The target was large ribosomal subunit protein eL30 from Candidatus Verstraetearchaeota.

Target sequence: MDISKELKIAMSTGKVEIGFKTSLKAINNKKAKLIIVASNIPEKMKSKIEAKCNNVPIYIFPGTSWELGSVCGRPHMVSTVAIIDPGESSILKIKEG

Starting antibody Fv, with each chain numbered sequentially: VH: QVQLVQSGAEVKKPGASVKVSCKASGYTSTDSYIHWVRQAPGQGLEWMGRIRTNGDDIKYAPRLQDRVTMTRDTSTSTVYMELSSLRSEDTAVYYCARDLGERNEGFDYWGQGTTVTVSS VL: DVVMTQSPLSLPVTLGQPASISCKSSQSLLADDGETYLNWFQQRPGQSPRRLIYETSKRDSGVPDRFSGSGSGTDFTLKISRVEAEDVGVYYCMQSYYQPPTFGQGTRLEIK

A model of the two together, with the target as the first chain:
Amino acid sequence: MDISKELKIAMSTGKVEIGFKTSLKAINNKKAKLIIVASNIPEKMKSKIEAKCNNVPIYIFPGTSWELGSVCGRPHMVSTVAIIDPGESSILKIKEG
Amino acid sequence: QVQLVQSGAEVKKPGASVKVSCKASGYTSTDSYIHWVRQAPGQGLEWMGRIRTNGDDIKYAPRLQDRVTMTRDTSTSTVYMELSSLRSEDTAVYYCARDLGERNEGFDYWGQGTTVTVSS
Amino acid sequence: DVVMTQSPLSLPVTLGQPASISCKSSQSLLADDGETYLNWFQQRPGQSPRRLIYETSKRDSGVPDRFSGSGSGTDFTLKISRVEAEDVGVYYCMQSYYQPPTFGQGTRLEIK
């Protein structure tokens, strides 16, 4: 699976929260179905996500926050993304591995 | 401790190319970024690009993307920056700088600088 | 690109007196994690830049506590509480949140 391609499809056809606070809010509201974190996410931020994610799977994106930001079409670093609605993407299948 | 050691000064003619090396030592991380920043005489700092030392992420400044190439040799912990079609305005000190890829640790160590002089 | 604007560009200071350097960004540097990714570097004459401050206010290892950084959003300040002779040089701010990283023009600090 090309996670970058599937994330772009989810952004265009589904519902995705981009950013640490907005993703954490989606987790707290029990709307997140998958959480994607940059490989260089600070441990304190990752621990906050893990403490609140309950059974929502966490996938480590194989790139840095610079790379994840680029995939999300943002001109800045992005450490965390929450998938609420995969849309036409197959992105939720990553958690089956 | 952490050191970034760059290759020596270069004198070039317009239209030539220059290749500057930056060798990292004193830390065990195999996955970081090296950024290249240049400084023309009496001027400020200009970002040129970055290369991930253990991955495929390379980014160039748009103004330079047609003329700059960055490569790496992971076996020697060395990165290279090559600038082609040199012009007099490329005369500058060229620095490499470390970025561990964490949000808050960028540019914590710099090489000593490599002076490149382009004159006809 | 995010434009970083420093002031003043030239800062003559009497030894032992405080110094203050302003840096303004064209866009907010406040990340969604609540941190601001603004860095300060010192470049002594003939030397490479040295990082002094990261994340707006955090001092690097070995940086004297007379150096402090502050600010939020788009407005940032580097302060030197008592300038010493060794502080002569050029100071740069740099944002590291947006691609590409961008620098201010530099502030030349001199002893008058």

All structures and outcomes here were predicted by a structural model and, though plausible, have not been verified by experiment.

## Mutant 1: heavy R52L

Heavy R52L was far inferior to the starting design by the score. Heavy Arg52, in CDR-H2, had formed a salt bridge with Glu67 on a target helix. Leucine is shorter and uncharged, so it could not supply that pairing. The mutant could not be placed reliably on the target, which left loss of the bridge as an inferred cause.

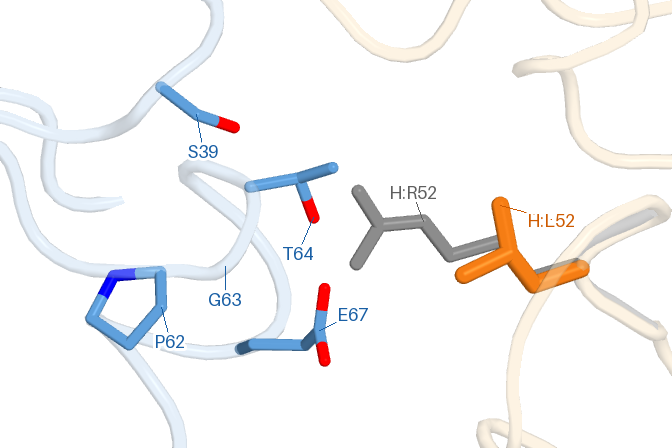
Heavy R52L overlaid on the starting pose near target Thr64 and Glu67, with the old side chain gray, the new one orange and target residues blue. The close-ups each come from a single predicted structure, whose polar contacts are dashed; some don't hold up in repeat predictions, and the text doesn't count them.

## Mutant 2: light D32E

By the score, light D32E was inferior to the starting design. Light Asp32, in CDR-L1, had rested against target Gly19 and Lys21 and hydrogen-bonded to the backbone of Phe20, Lys21 and Thr22. Glutamate kept the packing but lost those bonds. Since the charge was unchanged, the extra methylene probably moved the carboxylate out of register with the backbone amides.

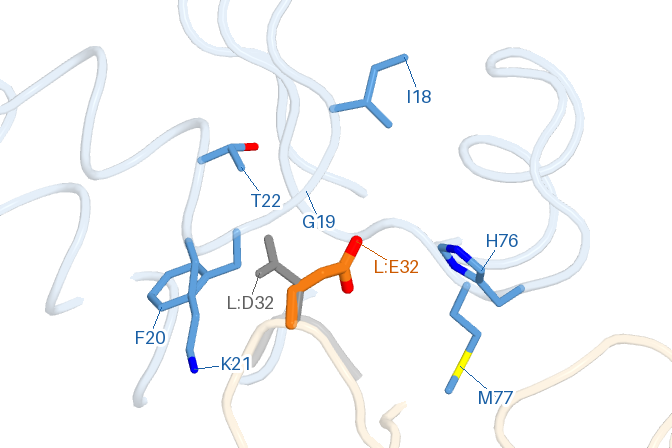
Light D32E beside target Gly19, Phe20, Lys21 and Thr22.

## Mutant 3: light Y98V

Light Y98V scored as inferior to the starting design. In CDR-L3, light Tyr98 had lain against target Pro75 and His76, whereas the smaller valine reached only Pro75. Neighbouring light Tyr97 also lost its hydrogen bond to target His76, suggesting that the ring helped seat this stretch of the loop.

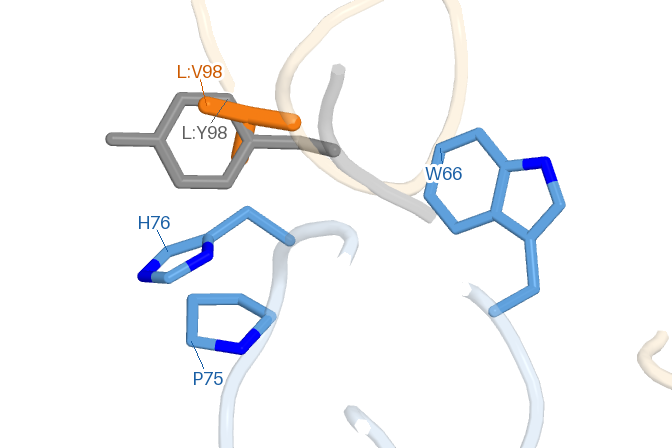
Light Y98V with target Trp66, Pro75 and His76.

## Mutant 4: heavy D57N

The score rated heavy D57N inferior to the starting design. Heavy Asp57, in CDR-H2, had sat against target Glu67, bringing two negative charges together. Asparagine kept the contact, removed the like charge and added a hydrogen bond to Glu67. That chemistry looked favorable, so the contacts did not explain the result.

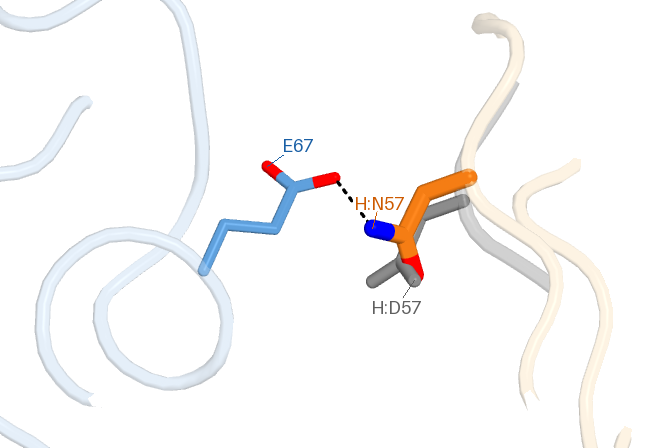
Heavy D57N next to target Glu67.

## Mutant 5: heavy D99I + light D32Y

Heavy D99I + light D32Y gave a mutant far inferior by the score to the starting design. Heavy Asp99, in CDR-H3, had only grazed target Trp66, while light Asp32 had bonded to the target backbone from Phe20 to Thr22. No dependable pose emerged. A bulky tyrosine seemed unlikely to reproduce the aspartate's bonds, but either substitution could have contributed.

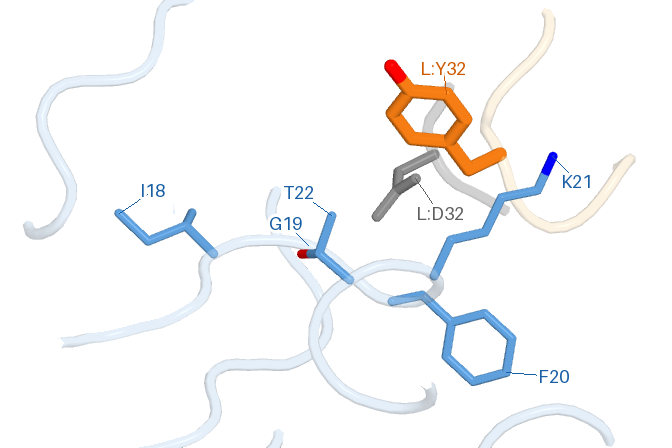
Light D32Y beside the target segment from Ile18 to Thr22.

## Mutant 6: heavy R52Y + light Y37N

With heavy R52Y + light Y37N, the design was inferior to the start by the score. Heavy Tyr52 leaned on target Thr64 in place of the salt bridge to Glu67. Light Tyr37, in CDR-L1, had brushed target Met77, and asparagine made no lasting contact. Elsewhere, heavy Glu102 gained contact with target Pro42, and light Asp33 left target Met45.

Both mutants lacking heavy Arg52 thus fell behind, consistent with a useful salt bridge. The new packing may have softened this decline, although the tyrosine was never tried alone.

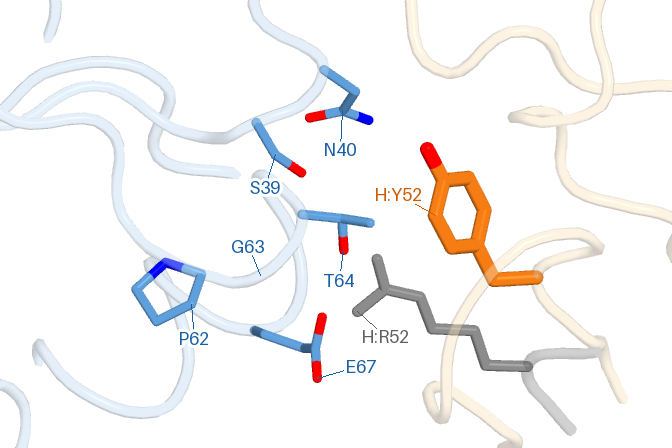
Heavy R52Y with target Pro62, Thr64 and Glu67.

## Mutant 7: heavy Y33P + light D32L

Heavy Y33P + light D32L came out far inferior to the starting design by the score. Heavy Tyr33, in CDR-H1, had both touched and hydrogen-bonded to target Thr64, and light Asp32 had held the target backbone around Lys21. Neither new side chain could form such bonds, and proline may also have distorted its loop. The pose was too uncertain to show new contacts, and the two effects could not be separated.

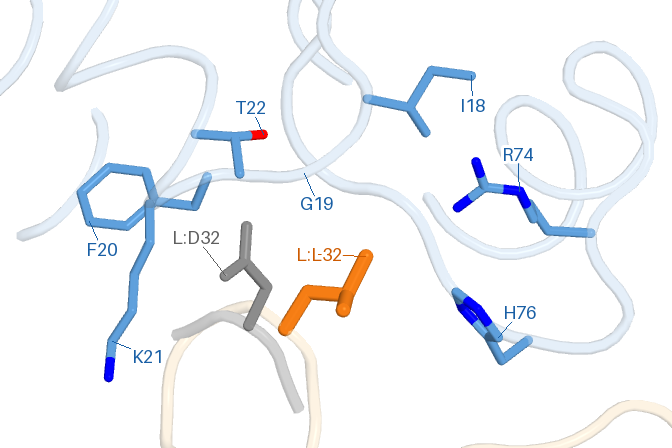
Light D32L near target Gly19, Phe20, Lys21 and Thr22.

## Mutant 8: light D32K + light Y97W

By the score, light D32K + light Y97W was far inferior to the starting design. Light Tyr97, in CDR-L3, had nestled against target His76 and Met77, with a hydrogen bond to His76 and a backbone pairing with Met77. No trustworthy placement was found for the mutant. Tryptophan lacks the tyrosine hydroxyl, and lysine would have replaced the hydrogen-bond acceptor of light Asp32 with a positive charge near target Lys21. Either was a plausible liability.

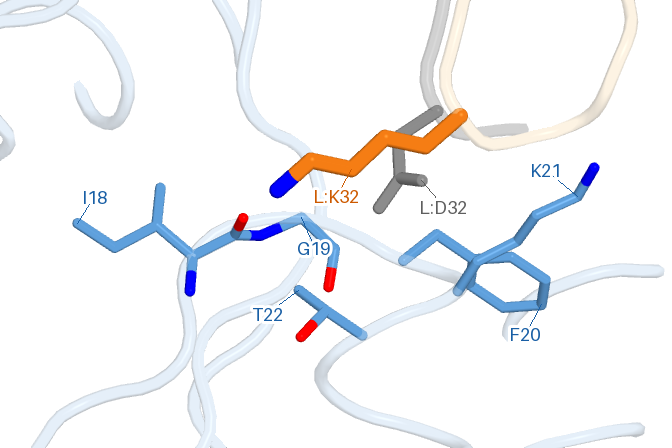
Light D32K overlaid on the starting pose beside target Ile18 through Thr22.

## Mutant 9: heavy Y33F + heavy R103L

The pair heavy Y33F + heavy R103L scored as far inferior to the starting design. Phenylalanine removed the hydroxyl available to heavy Tyr33 for bonding to target Thr64. Leucine shortened and neutralized heavy Arg103, a CDR-H3 residue that had lain against target Met77. The polar groups may have mattered, but the complex was not modelled with confidence and neither substitution was isolated.

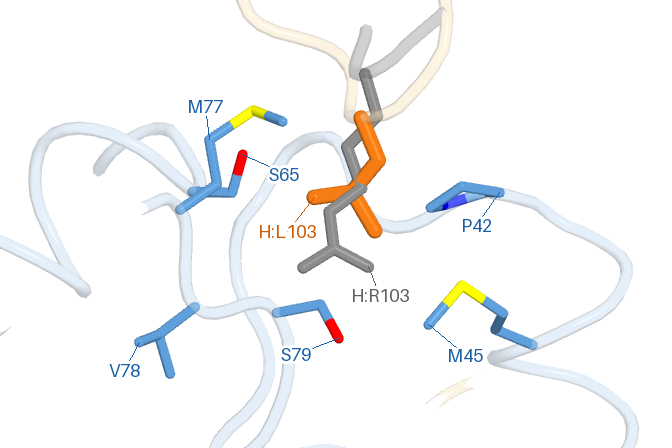
Heavy R103L with target Pro42, Met45 and Met77.

## Mutant 10: light D33W

Light D33W was far superior to the starting design by the score and became the best design so far. Light Asp33, in CDR-L1, had touched only target Met45. Tryptophan spread across target Phe20, Pro42, Met45, Met77, Val78 and Ser79, a largely nonpolar patch that probably suited a broad indole much better than a small charged group.

Contacts also appeared farther away. Heavy His35 met target Trp66, light Ser96 made a backbone hydrogen bond to that same residue, and heavy Arg52 bonded to the backbone of target Pro62.

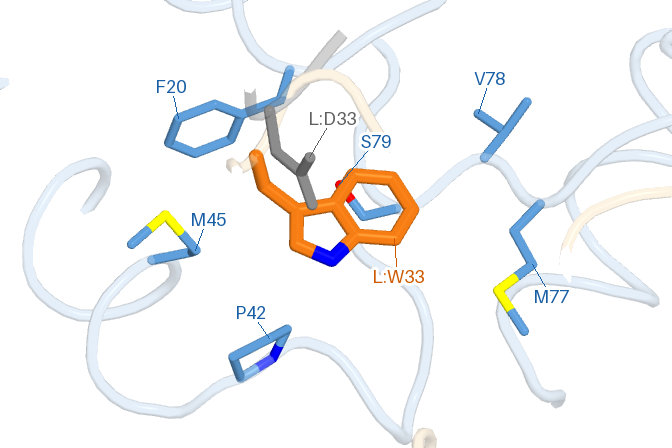
Light D33W among target Phe20, Pro42, Met45, Met77, Val78 and Ser79.

## Mutant 11: light D32E + light S96W

Adding light D32E + light S96W made a mutant far inferior by the score to the best design so far. Light Glu32 kept the packing and backbone bond at target Phe20 but traded contact with Lys21 for Gly19. In CDR-L3, light Trp96 pressed against target Trp66 and Met77 without the backbone hydrogen bond that serine had made.

Meanwhile, light Trp33 lost target Pro42, Met77 and Val78. The second indole may have crowded the first off its patch, although D32E had already been unfavorable alone.

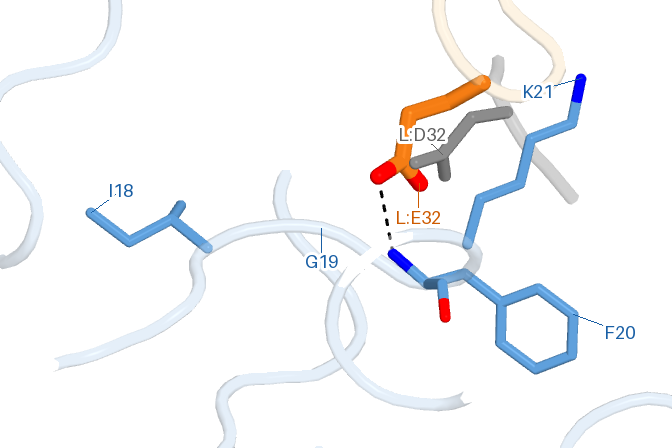
Light D32E with target Ile18, Gly19, Phe20 and Lys21.

## Mutant 12: light Y98M

The score placed light Y98M as far inferior to the best design so far. Methionine touched target Pro75 and His76 just as tyrosine had, so the contacts did not account for so large a drop. Together with the valine result, it suggested that a flat, rigid ring fitted these two cyclic side chains better than an aliphatic chain did.

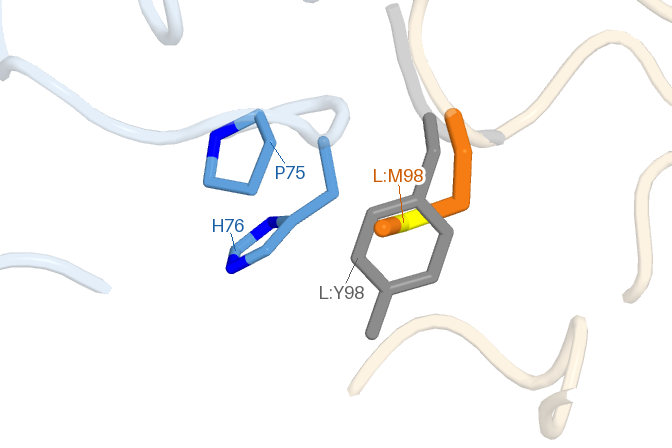
Light Y98M beside target Pro75 and His76.

## Mutant 13: light P101L

Light P101L, superior by the score to the best design so far, was carried forward with light D33W. Both proline and leucine at this CDR-L3 position contacted target Trp66. Nearby, light Gln99 exchanged its hydrogen bond to the backbone of target Trp66 for one to target Ser70. Leucine may have fitted the indole more closely or relaxed the loop, but the contacts did not settle this.

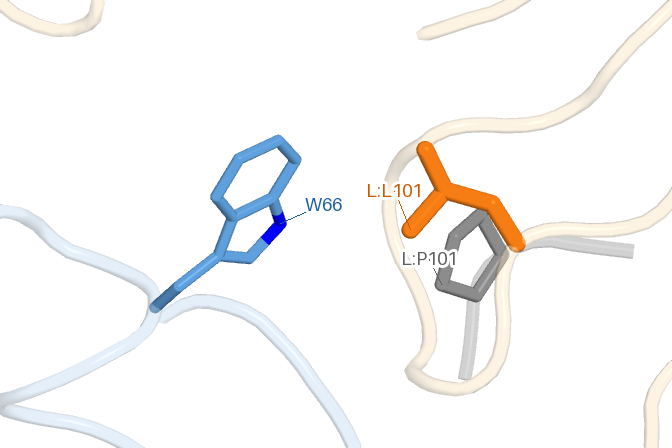
Light P101L next to target Trp66.

## Mutant 14: heavy G101A

Heavy G101A was about level with the best design so far by the score and was not kept. Alanine preserved the backbone hydrogen bond from this CDR-H3 position to target Asn40, an interaction that needs no particular side chain. Heavy Asn104 gained contact with target Met77, while light Gln99 lost its bond to target Ser70. The added methyl appeared to be tolerated without benefit.

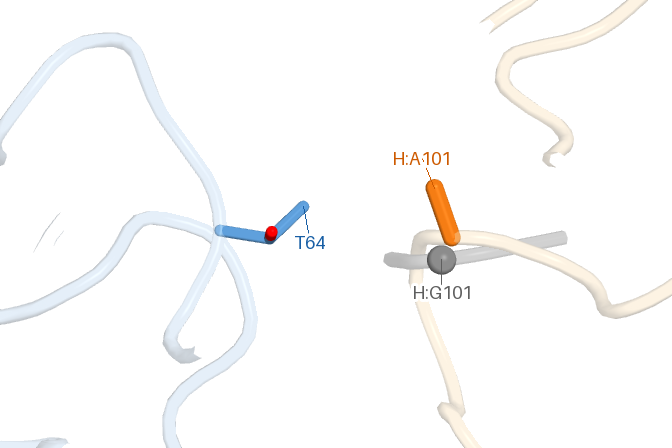
Heavy G101A near target Thr64.

## Mutant 15: light S96R + light P100V

By the score, light S96R + light P100V was superior to the best design so far, and both substitutions were retained. Light Arg96 kept the backbone hydrogen bond to target Trp66 and added packing against it. Light position 100 had no persistent target contact as either proline or valine. Light Tyr98 gained a backbone hydrogen bond to target Trp66, and light Gln99 gave up target Ser70, regained the Trp66 backbone and settled against Pro75.

A flexible arginine can lie along an indole, perhaps without the crowding suspected for tryptophan here. Valine may also have let CDR-L3 adjust, so neither substitution could be credited alone.

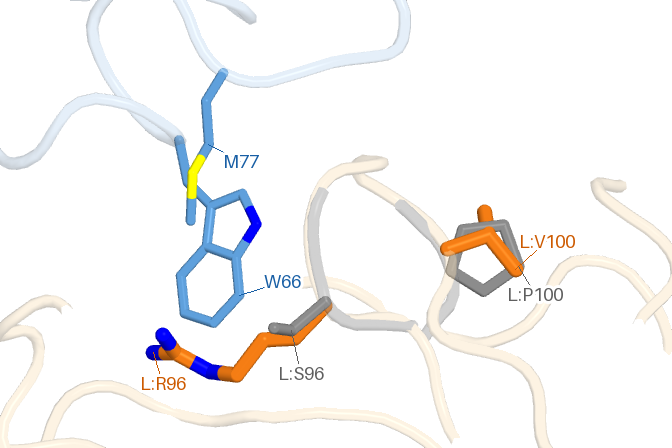
Light S96R + light P100V with target Trp66 and Met77.

## Mutant 16: light W33D

The reversion light W33D was inferior by the score to the best design so far and was set aside. Aspartate still reached target Phe20 and Met45 but lost Pro42, Met77, Val78 and Ser79. This supported the value of covering that patch. The change was smaller than the earlier gain, possibly because the altered CDR-L3 offered some compensation.

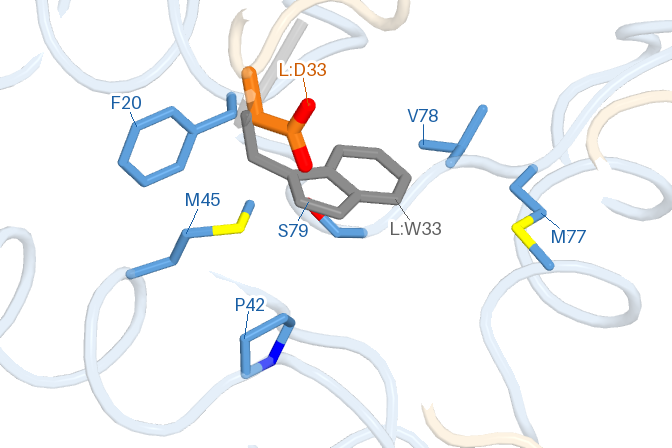
Light W33D among target Phe20, Pro42, Met45, Met77, Val78 and Ser79.

## Final design and predicted preferences

The best design overall was mutant 15, carrying light D33W + S96R + P100V + P101L. It was far superior to the start by the score, and its interface was predicted with confidence.

Final sequences: VH: QVQLVQSGAEVKKPGASVKVSCKASGYTSTDSYIHWVRQAPGQGLEWMGRIRTNGDDIKYAPRLQDRVTMTRDTSTSTVYMELSSLRSEDTAVYYCARDLGERNEGFDYWGQGTTVTVSS VL: DVVMTQSPLSLPVTLGQPASISCKSSQSLLADWGETYLNWFQQRPGQSPRRLIYETSKRDSGVPDRFSGSGSGTDFTLKISRVEAEDVGVYYCMQRYYQVLTFGQGTRLEIK

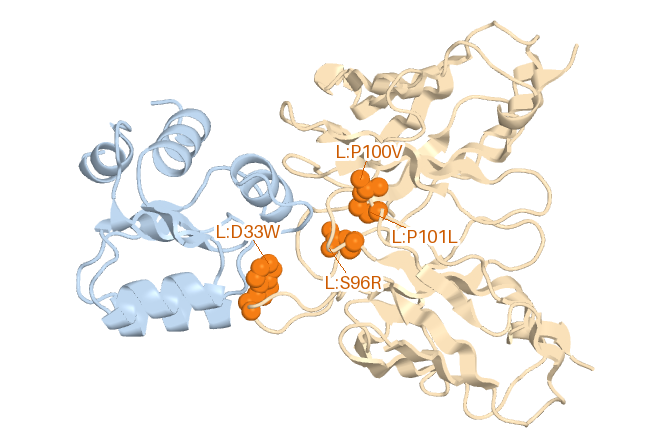
The whole final complex, with the target pale blue, the binder pale orange and side chains that differ from the start as orange spheres.

The predictions favored a large aromatic side chain at light position 33, covering the target patch around Phe20, Pro42, Met45 and Met77. They also favored surrounding target Trp66, with leucine at light 101 and arginine at light 96, the latter tried only alongside light Val100. Light Tyr97, Tyr98 and Gln99 held the target loop from Pro75 to Met77, with the ring at 98 preferred over valine or methionine.

Among polar contacts, the predictions favored a short carboxylate at light 32 for the target backbone at Phe20 and Lys21, and heavy Arg52 opposite target Glu67. Heavy Asp57 was preferred to asparagine despite its like charge. Heavy Tyr33, bonded to target Thr64, seemed worth keeping, as did heavy Arg103 and light Tyr97, though each was replaced only in double mutants. The changes predicted to be best avoided were lengthening light Asp32, removing the salt bridge, putting a small acid on the nonpolar patch and, more tentatively, adding bulk that displaced light Trp33.